# Side-chain chemistry at a minibinder–thioesterase interface

A site built from strands, helices and loops asks a binder to reconcile different kinds of chemistry. Nonpolar surface must be covered without crowding, while polar groups that lose their water need new hydrogen-bonding partners. Here an 87-residue minibinder faces such a site on a thioesterase superfamily protein from Oceanospirillales. Every structure and binding outcome below is computed rather than measured.

Target sequence: MKKLDESNPEPRGELQLRVMARPADANPNGDISGGWLVTQMDTAASIVANRLSNGRTATMAIGDMSFVRPIKVGSVVCCYTHVISMGRSSVRIMVEVWSRMPEDEERQKVTEAEFVYVAIDDNRRIRSLEPRAPLVAAK

Starting binder: DDDDDDVSVEGEVERLGPNKFDLKITLDTDGQTFTLRIDSMTFFNLTPDSTEKPTNNIGGYELEVDLTVDGDDVTVDVTVSDDDDDD

Each mutant is made from, and compared with, the best binder so far, called the incumbent.

## The helical patch and the paired strands

Against the starting design, G31V with P54M raises predicted affinity. Binder Val31 rests against target Arg125, where glycine has no steady contact, and binder Met54 packs against target Gly35 and Val38, which proline only grazes. Binder Thr55 and Asn56 gain hydrogen bonds to target Thr39 and Asp42, respectively, while binder Gln32 loses its bond to the target's Arg124 backbone. Added packing plausibly helps at either position, and both mutations carry forward.

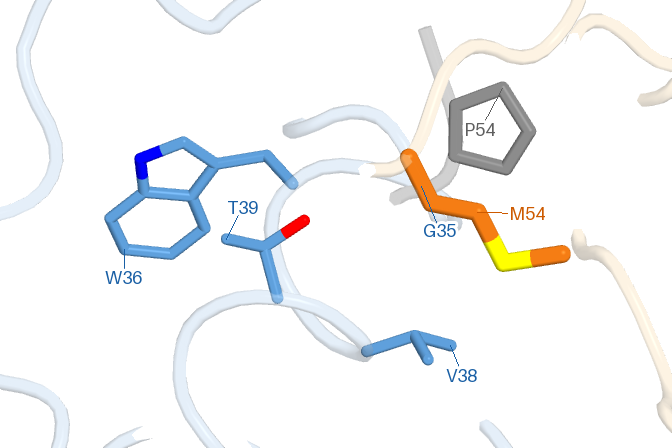
P54M, with the old side chain gray, the new one orange, and target Gly35, Trp36, Val38 and Thr39 blue. Only one of the repeated predictions is pictured each time, with dashes for its possible hydrogen bonds; a bond that most other predictions lack is treated as absent in the text.

The Q32E and D39F substitutions sharply reduce predicted affinity. In the incumbent, binder Gln32 hydrogen-bonds to the target's Ile126 backbone, and binder Asp39 pairs backbone to backbone with target Ile62. The mutant cannot be placed reliably, so its contacts offer no explanation.

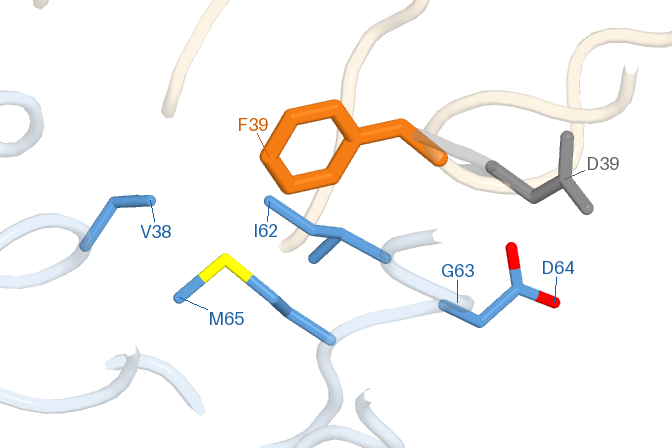
D39F beside target Val38 and Ile62 through Met65.

With F44V and M54D, engagement likely fades severely, and no dependable pose emerges. The incumbent's Phe44 lies against target Val68, Arg69 and Pro70, and its Met54 against target Gly35 and Val38. Shrinking the first side chain or charging the second could each spoil nonpolar packing.

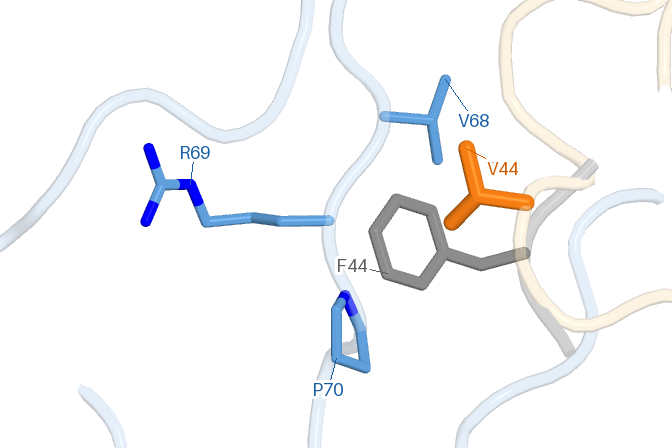
F44V laid onto the incumbent's pose, with target Val68, Arg69 and Pro70.

Relative to the incumbent, I38H with G60D lowers predicted affinity and leaves the binding geometry uncertain. Histidine brings polarity where binder Ile38 meets target Ile62. Aspartate may constrain the loop in which the binder's Gly60 backbone hydrogen-bonds to target Arg124. Either could be responsible.

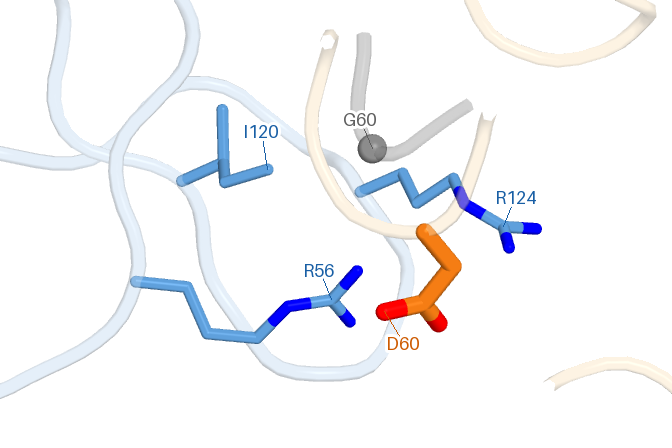
G60D laid onto the incumbent's pose, with target Arg56, Ile120 and Arg124.

## The periphery, the binder's third strand and its flanking loops

The V7A and T75S substitutions are roughly neutral for predicted affinity and are not kept. Neither position contacts the target steadily, before or after, which probably explains the tolerance. Binder Met41 newly touches target Val38, without evident benefit.

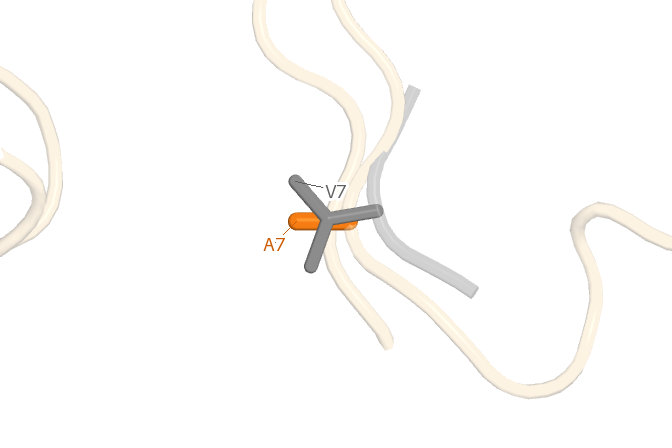
V7A, with no target residue close enough to draw.

With Q32E alone, engagement likely remains steady, and the incumbent stays. Binder Gln32 packs against target Ile126 and bonds to its backbone, whereas glutamate only brushes target Arg124 through Ile126. Those glutamine contacts therefore seem dispensable, and the earlier large loss points to D39F, alone or in combination.

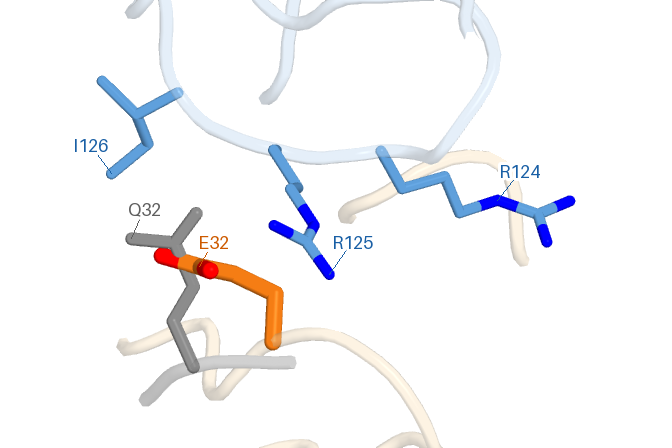
Q32E beside target Arg124, Arg125 and Ile126.

Compared with the incumbent, Q32I with L36I lowers expected affinity. No trustworthy pose shows what becomes of binder Gln32's contact with target Ile126, or binder Leu36's packing across target Thr59, Met60 and Ala61. Isoleucine lacks glutamine's amide and branches closer to the backbone than leucine, and either difference might matter.

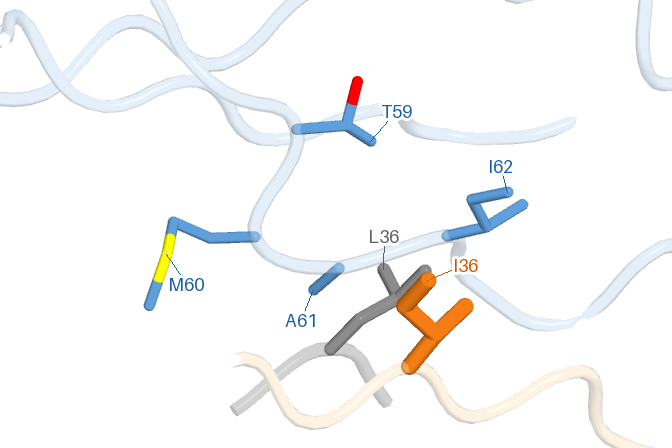
L36I beside target Thr59, Met60, Ala61 and Ile62.

The T35G substitution greatly reduces predicted affinity, and the complex becomes ill-defined. Binder Thr35 only skims target Met60, so lost contact hardly explains the result. Threonine favors β-structure while glycine is very flexible, suggesting that the mutation loosens the strand that pairs with the target.

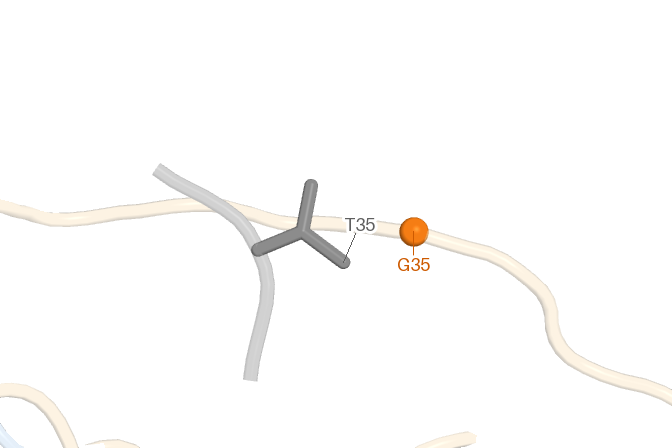
T35G laid onto the incumbent's pose, with no target residue near enough to draw.

The I38R mutant's engagement likely fades, leaving no reliable pose. A long, charged side chain replaces the isoleucine that packs against target Ile62. This spot appears to prefer a nonpolar partner, consistent with the earlier mutant containing I38H.

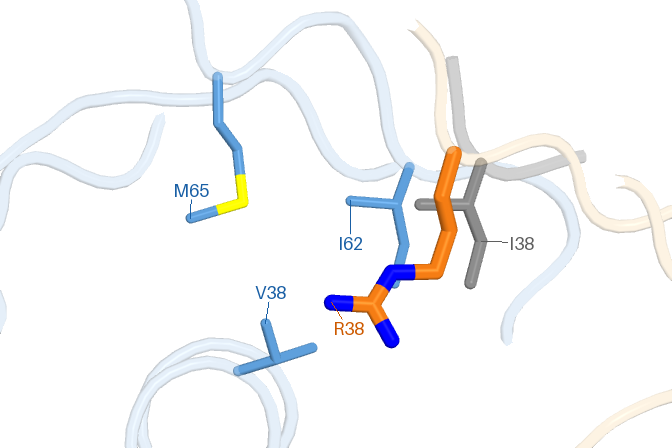
I38R beside target Val38, Ile62 and Met65.

Taking the incumbent as the baseline, T42L with T47P raises predicted affinity, and both carry forward. Binder Leu42 settles against target Met65 and Val68, which threonine scarcely reaches, and binder Glu52 gains a hydrogen bond to target Ser33. Binder position 47 has no steady contact in either model, though proline may stiffen its loop. The contributions of the two mutations cannot be separated.

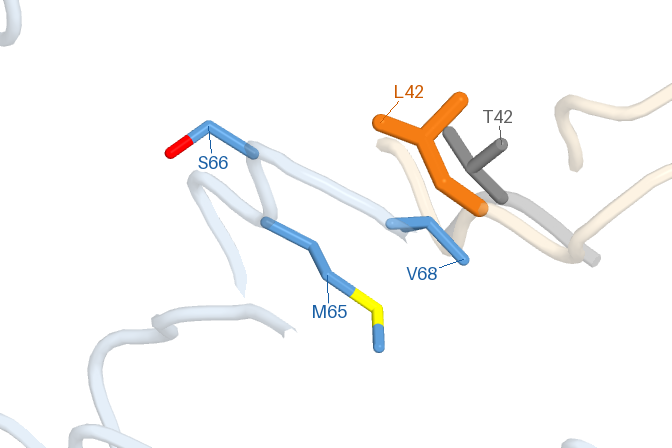
T42L beside target Met65, Ser66 and Val68.

The F34Y substitution reduces modelled affinity. Binder Phe34 packs against target Ala58 and Ile120, whereas tyrosine instead hydrogen-bonds to the target's Arg124 backbone. Accommodating the hydroxyl apparently costs more in nonpolar packing than the new bond returns.

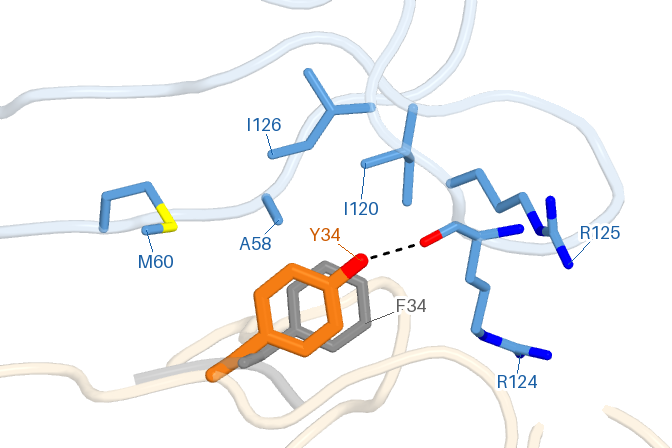
F34Y among target Ala58, Met60, Ile120 and Arg124 through Ile126.

## The binder's fourth strand and the target's loops

The N56F mutant's engagement likely intensifies greatly, and it becomes the incumbent. Binder Asn56 hydrogen-bonds to target Asp42, while phenylalanine packs across target Val38, Asp42 and Ile62, bridging helix and strand. Burying this surface seems to outweigh both the lost bond and binder Met54's lost contact with target Val38.

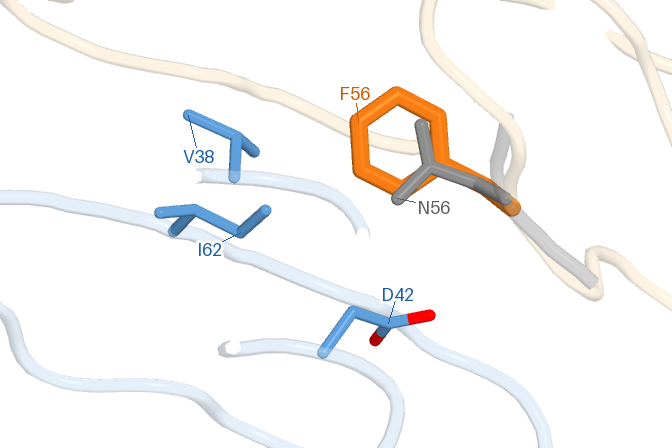
N56F beside target Val38, Asp42 and Ile62.

Against this incumbent, D4S, Q32E and D39K together raise predicted affinity, and all are retained. Binder position 4 still has no steady contact. Binder Glu32 here keeps glutamine's contacts with target Ile126 and adds packing against target Arg125. Binder Lys39 preserves backbone pairing with target Ile62, while its neighbor Ser40 gains contact with target Asp64, including a hydrogen bond, and backbone pairing with target Met65. Lysine may suit the vicinity of that acidic residue better than aspartate does, but its effect is not isolated.

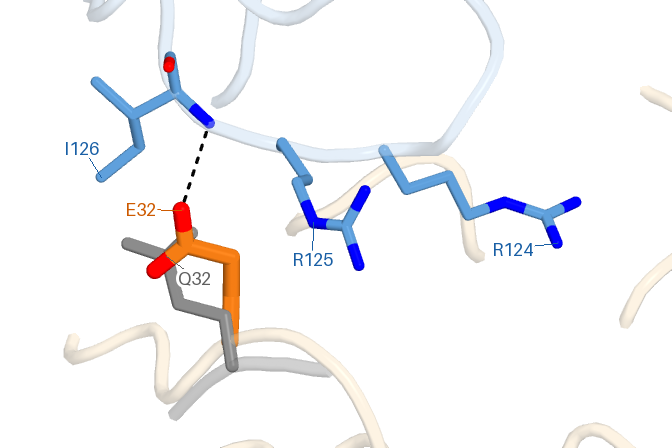
Q32E with target Arg124, Arg125 and Ile126.

The F44L substitution reduces computed affinity. Binder Phe44 now lies against target Asp31 and Pro70, whereas leucine sits against target Val68, Arg69 and Pro70. Binder Asn45 gains a hydrogen bond to target Asp31, but binder Leu42 loses its packing with target Met65 and Phe67. The aromatic ring may help position the whole binder loop.

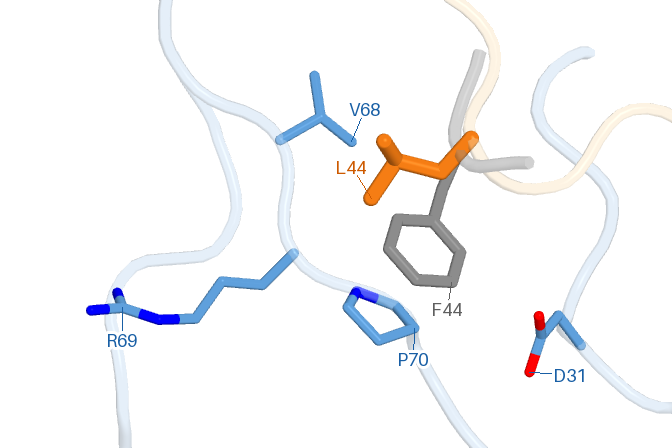
F44L beside target Asp31, Val68, Arg69 and Pro70.

With M41I and T55A, engagement likely fades. Binder Met41 only grazes target Val38 and Met65, while isoleucine packs against target Met65 and Phe67. Binder Leu42 exchanges its packing with that pair for backbone hydrogen bonds, and binder Ser40 loses its bond to target Asp64. Binder Ala55 keeps the backbone bond to target Thr39. The cost could lie in the rearranged loop or in alanine's weaker preference for strands.

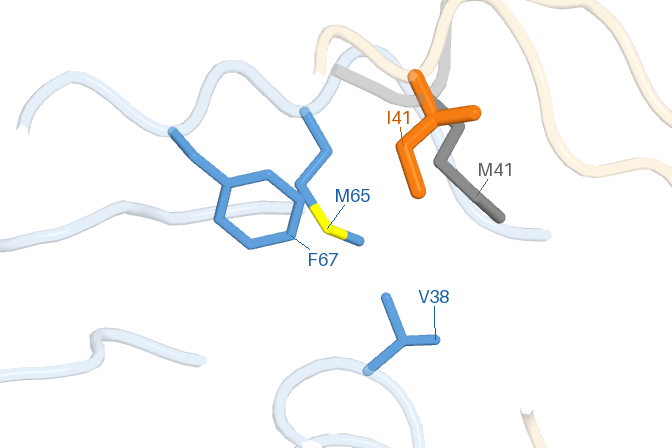
M41I beside target Val38, Met65 and Phe67.

Relative to the incumbent, F44L with T55A lowers predicted affinity. Binder Leu44 again leaves target Asp31 for Val68 and Arg69, and binder Ala55 retains the backbone bond to target Thr39. Despite some new contacts elsewhere, binder Phe34 parts from target Ile126, and binder Ser40 from target Asp64. Because F44L is unfavorable alone, the role of T55A remains unresolved.

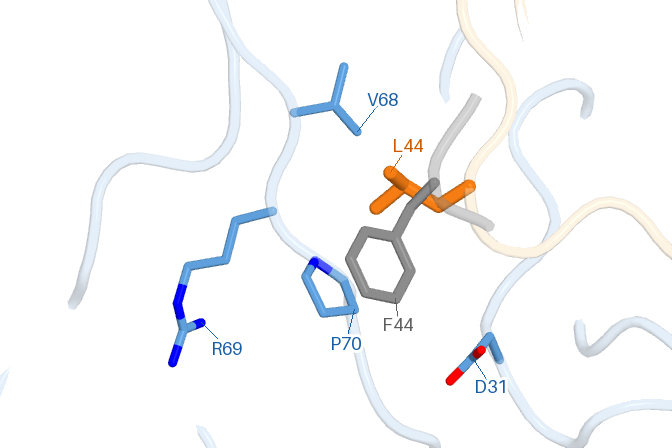
F44L with target Asp31 and Val68 through Pro70.

The E52L substitution reduces expected affinity. Binder Glu52 hydrogen-bonds to target Ser33 and the backbone of target Gly34 and Gly35, all of which leucine merely brushes. Binder Leu42 also trades much of its packing for backbone bonds. The target's backbone at the start of this helix probably favors a hydrogen-bond acceptor, which leucine's side chain cannot supply.

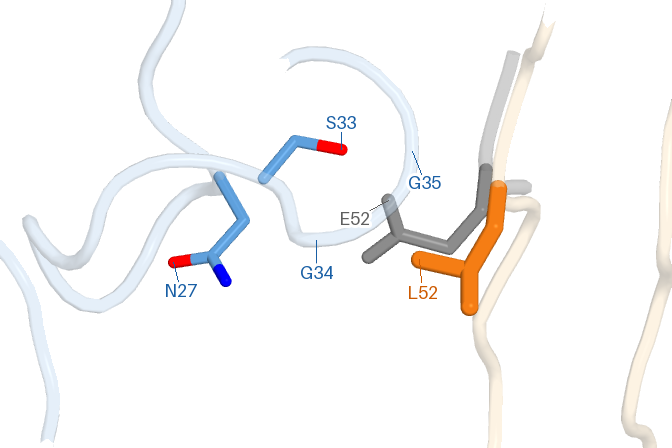
E52L beside target Asn27, Ser33, Gly34 and Gly35.

## The interface as a whole

The best design overall carries D4S, G31V, Q32E, D39K, T42L, T47P, P54M and N56F. It is predicted to bind far better than the starting design, with a confidently modelled interface.

Final binder: DDDSDDVSVEGEVERLGPNKFDLKITLDTDVETFTLRIKSMLFFNLPPDSTEKMTFNIGGYELEVDLTVDGDDVTVDVTVSDDDDDD

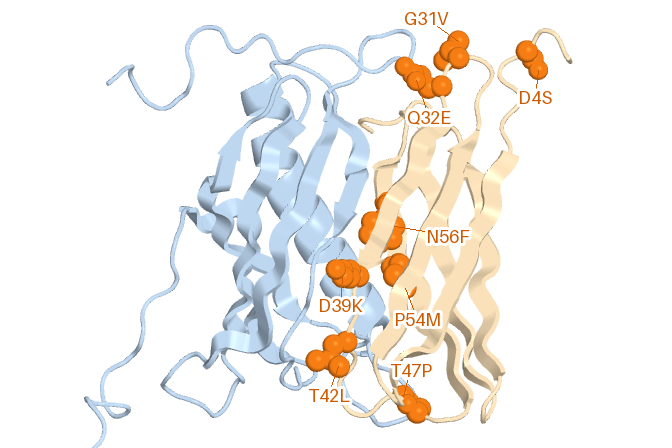
The final complex, with the target pale blue, the binder pale orange, and side chains that differ from the start as orange spheres.

The predictions favor a binder that pairs backbones with the target: binder Arg37, Lys39, Ser40 and Asn57 bond along the target's Thr59 to Met65 segment. Around this pairing they favor nonpolar side chains, most clearly an aromatic ring at binder position 56 spanning target Val38, Asp42 and Ile62. Binder Phe34 suits target Ala58 and Ile120, binder Ile38 suits target Ile62, and binder Phe44 suits target Asp31 and Pro70. The binder's Val31, Leu42 and Met54 extend the packing, although each is supported only in combination. At the target's Ser33 to Gly35, the preference is for an acceptor such as binder Glu52.

The predictions disfavor glycine at binder position 35, arginine at 38, tyrosine at 34, leucine at 44 or 52, and probably phenylalanine at 39. Additional hydrogen bonds do not appear to compensate when they come at the expense of well-placed nonpolar packing.